The target was a DUF302 domain-containing protein, with the sequence: MSYYFTKTIEANFEDAIEKVTQALKSEGFGVLTEIDVKETLKKKLDVDFKKYKILGACNPPYAYKALQAEDKIGTMLPCNVIVIEQEENKIEVAAVDPVASMQAIKNESLSPIAGEIQAKLRKVIDSL

The starting binder was a nanobody (VHH), with the sequence: QVQLVESGGGSVQAGGSLRLSCVASGDTFYIQSMGWFRQAPGKEREGVAALKKLSGSTYYADSVKGRFTVSLDNAKNTVYLQMNSLKPEDTALYYCAANTVYSFNILKPSKYDYWGQGTQVTVSA

Co-folded model of the target and the binder:
């Protein structure tokens, strides 16, 4: 069982990030956090790594409902979307599957929330 | 929807200073960057200074580096432009802009979704 949705697109890295963040916005997600993994690894370990960005995406109405239902759900928020340059002009974009990631949480009131976010993130990836 | 309101424009002699303010309101959650742009009569709108909201990184046009400083007060959703050592060529209508899609080139006007009405800066010789 996969814990993510993914699609590989023909684009440069920067354009792929712009495209995915536009798709996220169209489904109500804003980007709250970012990690430039290549830059971080170069700075911390002096190693060269491929272009890899982690974006923390949040849909506020759904995040609020989730936090009301399960206050420790914040350990699994925001929803991460990653952008990876696998080869020149070959960019893989992946989003977490929140239904898979929340399997450890025994709280039935989360099921419809996770399902709706799952559908939105699948749609984001499919639209790329 | 995002609304942007500029203030702080005016007339000043060369060598003087002005501080522009831009208050963002409405659906500001989605803002990724904010910036200042300017347009002189008969010229194209050009980027002046901008910053990325998440990282705090700032970007400046070469013509203003060392003279202008952009900053953000997140609590007030307000971006500022401190303009020092003003020159007559800085005379322009100054616009605040916000962009809601993550972008790498944030000094390009085409990357911005929302615009203020502008505030006039006039620098006399």
């Amino acid at each position: 069982m996969s814990y993510y949705f993914t699609k590989t697109i023909e684009a440069n890295f920067e354009d792929a990030i712009e495209k995915v963040t536009q798709a996220l916005k169209s489904e109500g997600f804003g980007v709250l956090t970012e990690i430039d993994v290549k830059e971080t690894l170069k700075k911390k370990l002096d190693v060269d790594f491929k272009k890899y960005k982690i974006l923390g995406a949040c849909n506020p109405p759904y995040a609020y409902k989730a936090l009301q239902a399960e206050d420790k759900i914040g350990t699994m928020l925001p929803c991460n979307v990653i952008v990876i340059e696998q080869e020149e002009n070959k960019i893989e974009v992946a989003a977490v599957d929140p239904v898979a990631s929340m399997q450890a949480i025994k709280n039935e009131s989360l099921s419809p929330i996770a399902g709706e976010i799952q559908a939105k993130l699948r749609k984001v990836i499919d639209s790329l | 929807q995002v609304q942007l309101v500029e203030s702080g424009g005016g007339s000043v002699q060369a060598g003087g200073s002005l501080r522009l303010s831009c208050v963002a309101s409405g659906d500001t959650f989605y803002i990724q960057s904010m910036g200042w742009f300017r347009q002189a009569p008969g010229k194209e709108r050009e980027g002046v200074a901008a910053l990325k909201k998440l990282s705090g990184s700032t970007y400046y046009a070469d013509s203003v580096k060392g003279r202008f400083t952009v900053s953000l007060d997140n609590a007030k959703n307000t971006v500022y432009l401190q303009m020092n050592s003003l020159k007559p060529e800085d005379t322009a209508l100054y616009y605040c802009a916000a962009n809601t899609v993550y972008s790498f080139n944030i000094l390009k006007p085409s990357k911005y979704d929302y615009w203020g009405q502008g505030t006039q800066v006039t620098v006399s010789a």

The site comprised a helical face of the target (E14 to K25), a short loop (G28 and F29) and the following strand (G30 to E34), together with nearby K53, L55, C58 and P60. The binder's CDR3 lay mainly against the helix, CDR1 against the loop and strand, and CDR2 further along the strand. Residues were numbered sequentially along each chain, not by an antibody scheme.

All structures and effects on affinity were computed, and none was measured. Each variant was made from, and compared with, the best design so far, termed the parent.

## Variant 1: position 30

The first substitution was Y to F at position 30, in CDR1. The tyrosine lay against target G28, F29 and G30 and hydrogen-bonded to the G28 backbone. Predicted affinity was essentially unchanged, and the parent was retained. Phenylalanine lost the hydrogen bond but kept the packing and also reached target K25, suggesting that the ring mattered more than its hydroxyl.

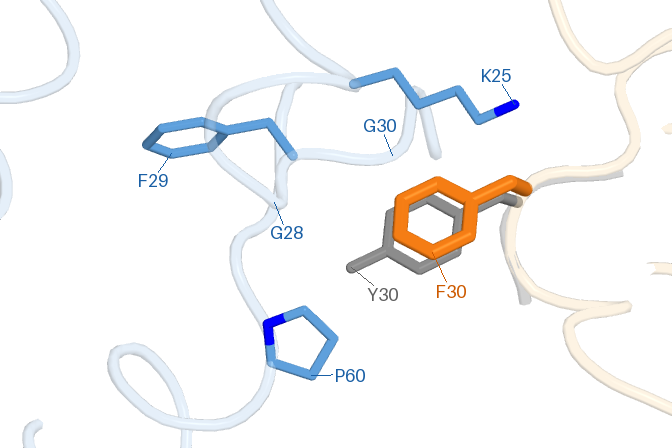
Y to F at position 30 near target K25, G28, F29 and G30, with the old side chain gray, the new one orange and target residues blue. In every panel, a dashed line is a polar contact in that particular model; the description keeps to bonds found in a majority of the models.

## Variant 2: position 29

F to M at position 29 replaced a CDR1 ring that rested on target G30, L32, C58 and P60. Predicted affinity fell, and the variant was discarded. The model could not place this binder reliably, so its contacts were unknown. Methionine is also hydrophobic, but its flexible chain may have covered the patch less well than a flat ring.

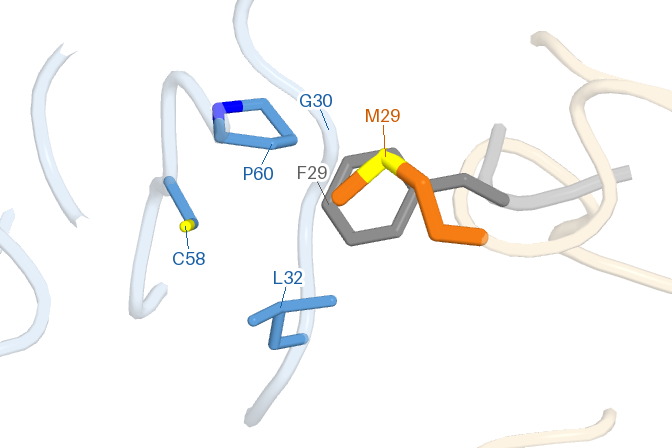
F to M at position 29, with target G30, L32, C58 and P60.

## Variant 3: positions 54 and 111

L to E at position 54 was combined with K to N at position 111. In CDR2, the leucine packed against target V31, L32 and T33; in CDR3, the lysine formed a salt bridge with target E18. The pair was expected to reduce affinity and was dropped. No dependable binding geometry emerged. Either a charge against the largely nonpolar strand or removal of the salt bridge could have been responsible.

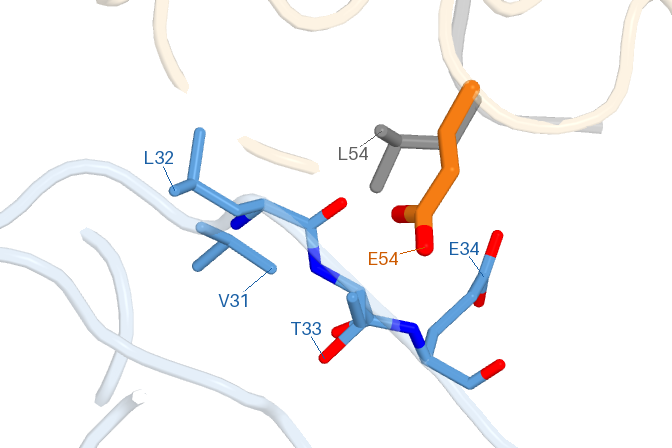
L to E at position 54, overlaid on the parent's pose, with target V31 to E34.

## Variant 4: positions 55 and 102

This variant carried S to N at position 55 and Y to I at position 102. The CDR2 serine only grazed target E34. The CDR3 tyrosine contacted target I17, T21 and E34, hydrogen-bonding to T21 through its backbone and also to target K53. Predicted affinity rose, and both substitutions passed into the new parent.

N55 made no lasting contact. I102 gave up the hydrogen bonds and packed against target I17, V31 and E34, while binder Y30 gained contact with target K25. A compact aliphatic group plausibly suited the space between helix and strand, although a contribution from N55 could not be excluded.

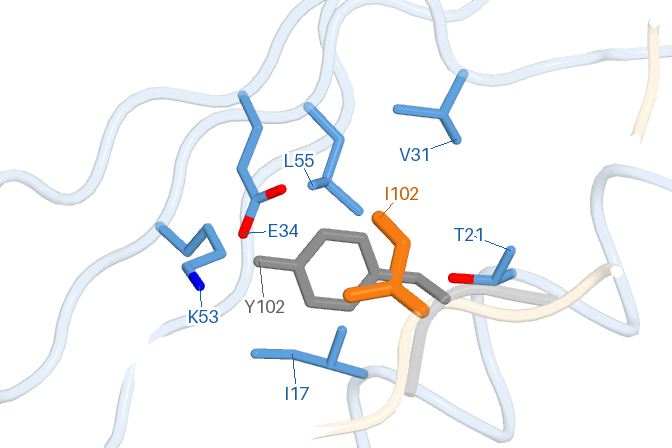
Y to I at position 102, with target I17, T21, V31, E34 and K53.

## Variant 5: position 52

K to R at position 52 altered a CDR2 lysine with no stable target contact. The substitution was expected to enhance affinity and was carried forward. Arginine formed a salt bridge with target E34, probably because its longer reach and broad guanidinium group engaged the carboxylate more readily. This apparently outweighed its proximity to the like charge of target K53.

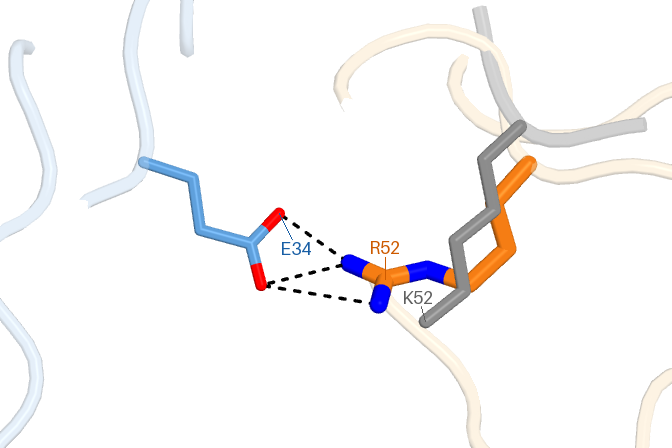
K to R at position 52, with target E34.

## Variant 6: positions 52 and 101

R to F at position 52 accompanied V to S at position 101. The arginine paired with target E34, and the CDR3 valine sat against target T21 and Q22. Predicted affinity fell sharply, so neither was kept. The arrangement of the complex became uncertain. Phenylalanine could not form a salt bridge and serine offered the helix little nonpolar surface, but their separate costs were unresolved.

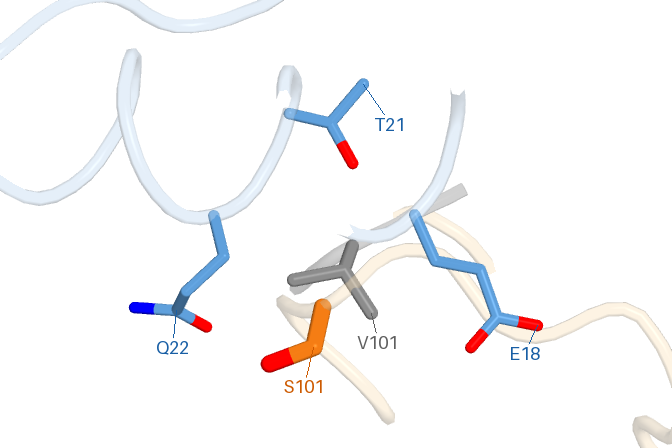
V to S at position 101, superimposed on the parent's pose, with target E18, T21 and Q22.

## Variant 7: position 53

The binder next received K to R at position 53, where the CDR2 lysine had no consistent partner on the target. Predicted affinity held about level, and the parent stood. Neighbouring L54 gained contact with target T33, but the arginine itself found no partner, which may explain why the exchange that helped at position 52 did little here.

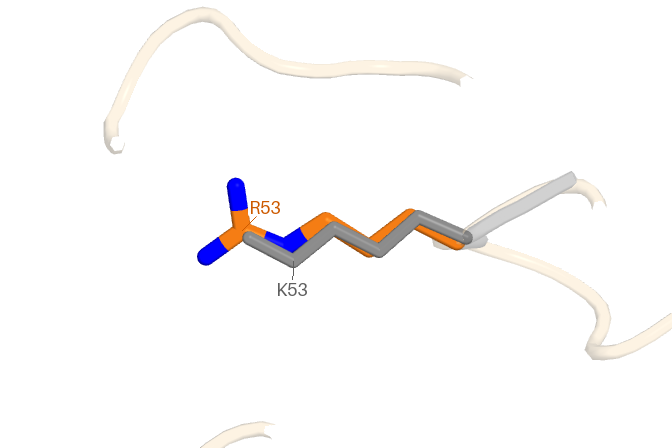
K to R at binder position 53, with no target residue near enough to be shown.

## Variant 8: positions 29 and 102

F to W at position 29 was paired with I to H at position 102. The phenylalanine covered target G30, L32, C58 and P60. In this parent, the isoleucine contacted target I17, T21 and V31, with a backbone hydrogen bond to T21. A large fall in predicted affinity ruled the variant out. Its placement was too doubtful to assign contacts. Tryptophan may have been too bulky for its patch, histidine too polar for its neighbours, or both.

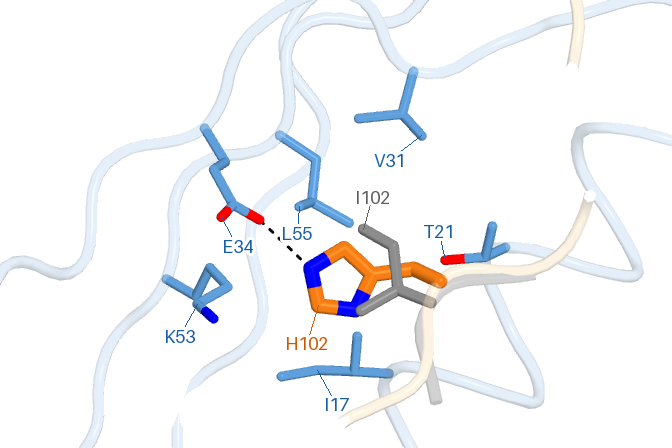
I to H at position 102, with target I17, T21, V31 and E34.

## Variant 9: position 105

N to K at position 105 changed a CDR3 asparagine that did not steadily touch the target. The expected effect on affinity was negligible, and the parent was kept. The lysine likewise made no regular contact, so its charge apparently went unused despite the acidic residues on the target helix.

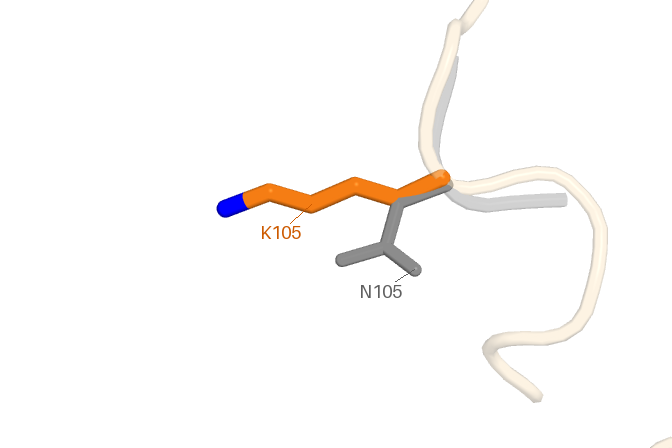
N to K at position 105, with no target residue within drawing distance.

## Variant 10: positions 102 and 104

I to Y at position 102 restored the original residue, alongside F to S at position 104. The isoleucine lay against target I17, T21 and V31. The phenylalanine packed on target E14 and I17, and its backbone hydrogen-bonded to E18. Together they were expected to reduce affinity greatly, and they were rejected.

Y102 regained its hydrogen bond to target K53 but lacked the V31 contact, and S104 touched only E14. Binder L54 gained target T33 and E34, yet the R52 salt bridge and the hydrogen bond from binder Q32 to the target V31 backbone disappeared. Reduced nonpolar coverage may have unsettled the wider interface, with neither substitution separately accountable.

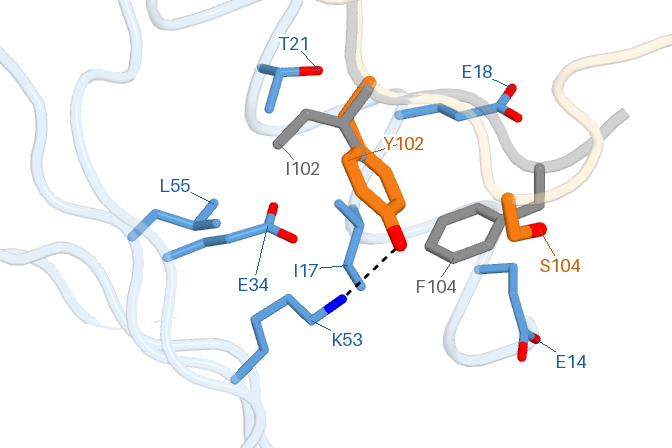
I to Y at position 102 and F to S at position 104, with target E14, I17, E18, T21 and K53.

## Variant 11: position 103

S to G at position 103 removed a CDR3 side chain from a residue that lay against target E18 and hydrogen-bonded to it. Predicted affinity fell, and serine was retained. Glycine scarcely reached E18, binder I102 exchanged target T21 for E34, and the R52 salt bridge was lost. These wider changes suggested that glycine's flexibility had loosened the loop.

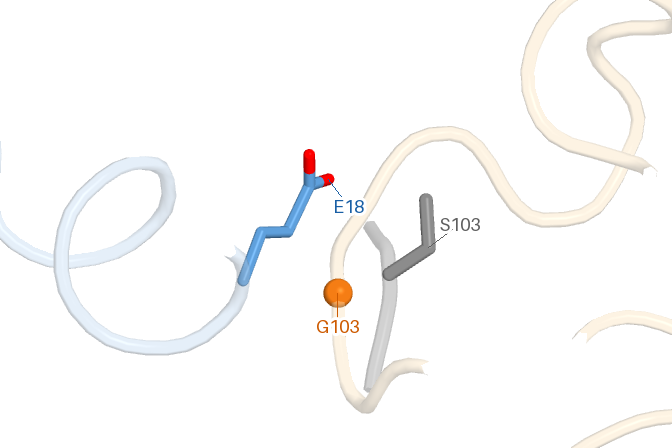
S to G at position 103, with target E18.

## Variant 12: position 54

L to Y at position 54 replaced the leucine resting on target V31 and L32. Predicted affinity dropped steeply, leaving the parent in place. No trustworthy pose was obtained. A large, rigid ring with a polar tip probably fitted this stretch of strand less well than branched leucine.

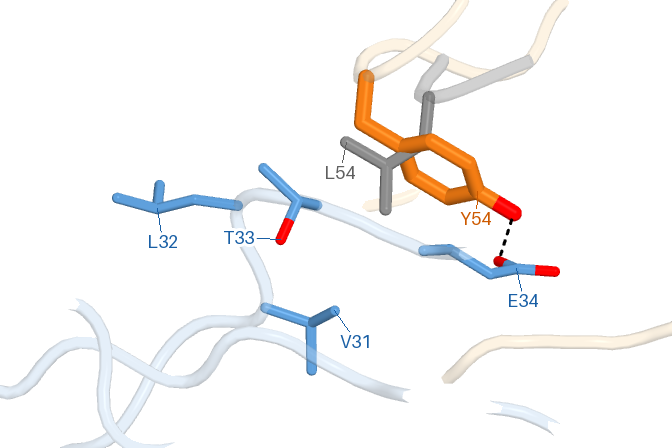
L to Y at position 54, with target V31 to E34.

## Variant 13: positions 29 and 100

F to D at position 29 was made with T to S at position 100. The phenylalanine packed against target G30, L32, C58 and P60, while the CDR3 threonine contacted and hydrogen-bonded to target K25. This combination was expected to reduce affinity markedly and was abandoned. The binder's position could not be established. Placing a carboxylate on a nonpolar patch seemed the harsher change, since serine retained a hydroxyl, but neither was tested alone.

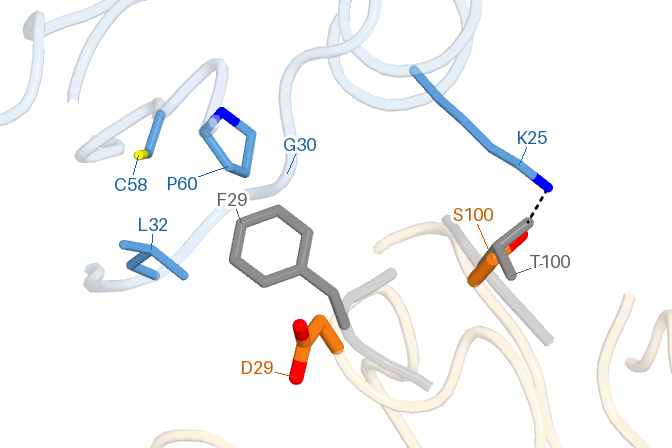
F to D at position 29 and T to S at position 100, with target K25, G30, L32, C58 and P60.

## Variant 14: positions 54 and 102

Here L to M at position 54 joined I to F at position 102. The leucine contacted target V31 and L32, and the isoleucine target I17, T21 and V31. Predicted affinity fell far below that of the parent, which was retained. The modelled complex was unreliable. Both replacements were hydrophobic, implying that side-chain shape mattered at one or both positions.

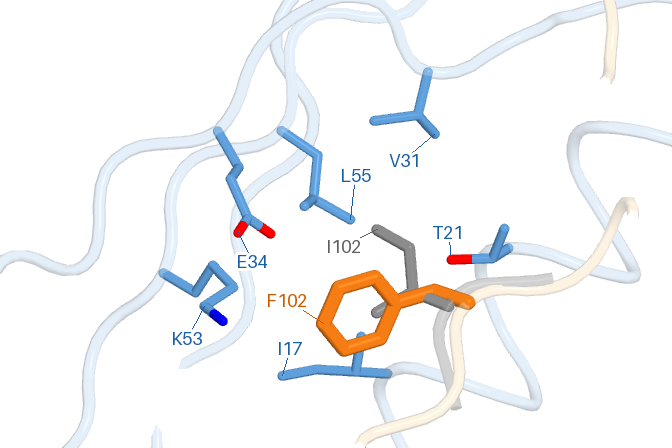
I to F at position 102, with target I17, T21, V31 and E34.

## Variant 15: positions 104 and 114

CDR3 received F to M at position 104 and Y to H at position 114. The phenylalanine lay on target E14 and I17, with a backbone hydrogen bond to E18; the tyrosine merely brushed target K25. Predicted affinity declined, and both were discarded. M104 kept only E14, H114 had no stable contact, and binder F29 lost target C58. Poorer coverage of I17 was a plausible cause, though the histidine may also have contributed.

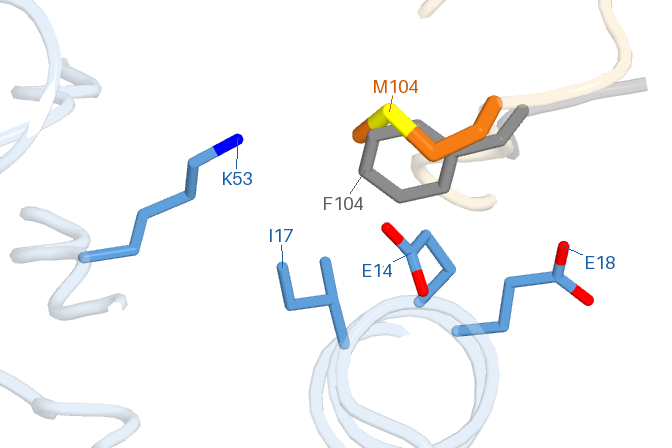
F to M at position 104, with target E14, I17 and E18.

## Variant 16: position 99

N to L at position 99 replaced an asparagine at the base of CDR3 that had no persistent target contact. Predicted affinity rose, making this variant the parent. Leucine did not engage the target either, so the contacts left the gain unexplained. It might have supported the loop from within the binder.

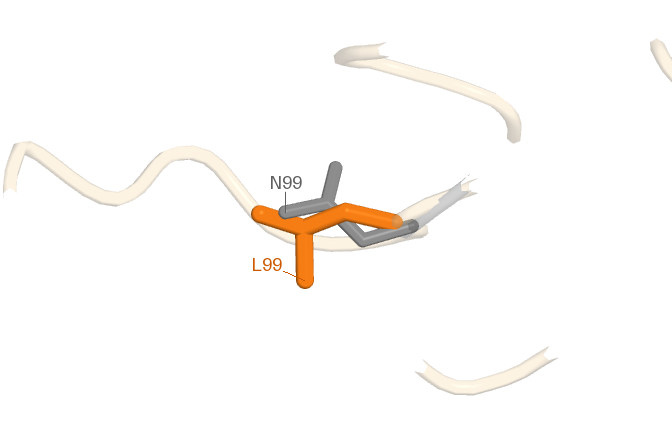
N to L at position 99, with no target residue close enough to appear.

## Variant 17: positions 30 and 57

Y to F at position 30 was combined with S to D at position 57. The tyrosine contacted target K25, G28, F29 and G30 and hydrogen-bonded to the G28 backbone; the CDR2 serine had no steady partner. Predicted affinity barely moved, and neither was adopted. F30 preserved the packing without the hydrogen bond, D57 stayed disengaged, and binder S103 lost its hydrogen bond to target E18. The hydroxyl at position 30 again appeared dispensable.

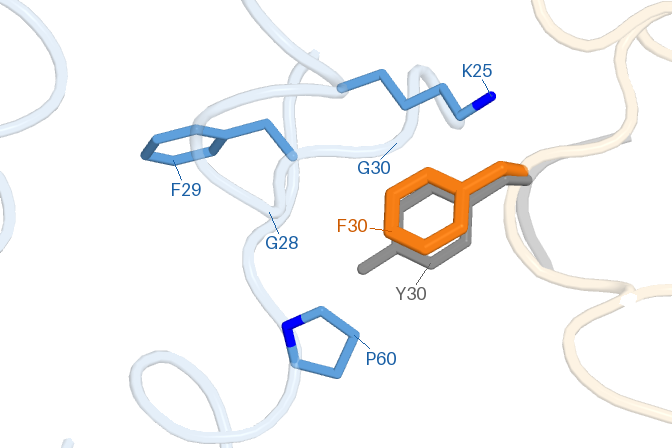
Y to F at position 30, with target K25, G28, F29 and G30.

## Variant 18: positions 105 and 106

N to K at position 105 was coupled with I to V at position 106. Neither original CDR3 residue made sustained contact with the target. The pair was expected to enhance affinity, and both were kept. K105 lightly touched target D15, V106 made no steady contact, and binder L54 gained target E34. Lysine alone had been neutral in an earlier parent, so the gain may have depended on V106 or the L99 background; these small contact changes did not settle the cause.

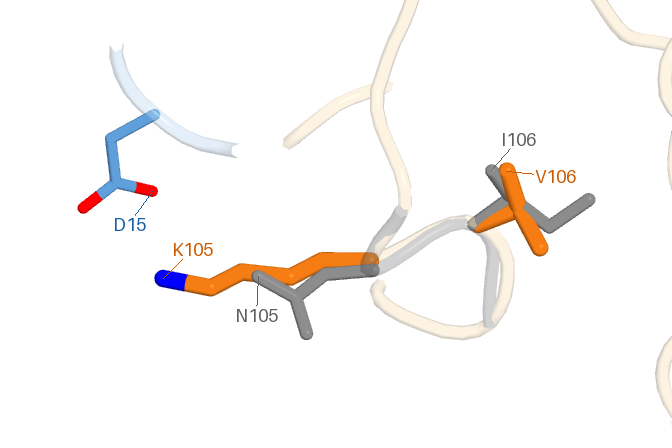
N to K at position 105 and I to V at position 106, with target D15.

## The final design

Variant 18 was the best design overall, with the sequence: QVQLVESGGGSVQAGGSLRLSCVASGDTFYIQSMGWFRQAPGKEREGVAALRKLNGSTYYADSVKGRFTVSLDNAKNTVYLQMNSLKPEDTALYYCAALTVISFKVLKPSKYDYWGQGTQVTVSA

It differed from the start by R52, N55, L99, I102, K105 and V106. Its predicted affinity was far higher, and its interface was modelled with confidence.

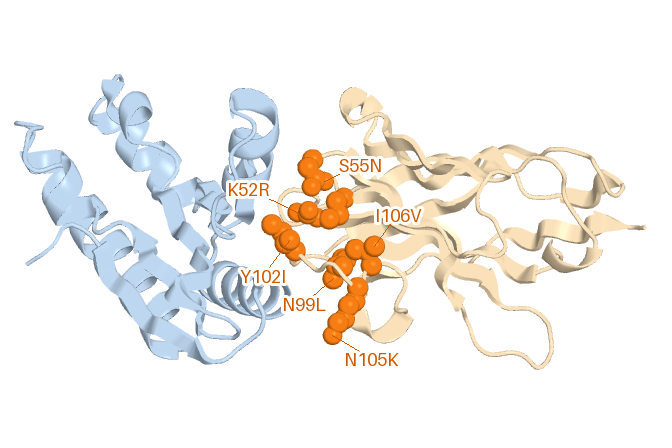
The final complex, with the target pale blue, the binder pale orange and the side chains that differ from the start as orange spheres.

The predictions favored closely fitted nonpolar side chains: binder F29 on the target patch around L32, C58 and P60, L54 along the strand, and an aromatic ring at position 30 over the loop. On the helix they favored V101, compact I102 reaching towards target V31, and F104 over target I17, although this evidence came from paired substitutions.

Among polar contacts, single substitutions supported binder R52 against target E34 and S103 against target E18. The final interface also retained binder K111 with target E18, T100 with target K25, and Q32 with the target V31 backbone, none tested in isolation. Leucine was favored at position 99 without evident target contact, whereas charged residues that found no partner offered little. The predictions argued against glycine at position 103, methionine at 29 and tyrosine at 54, and more tentatively against introducing charge, polarity or a different shape at the closely packed positions 29, 54, 101, 102 and 104.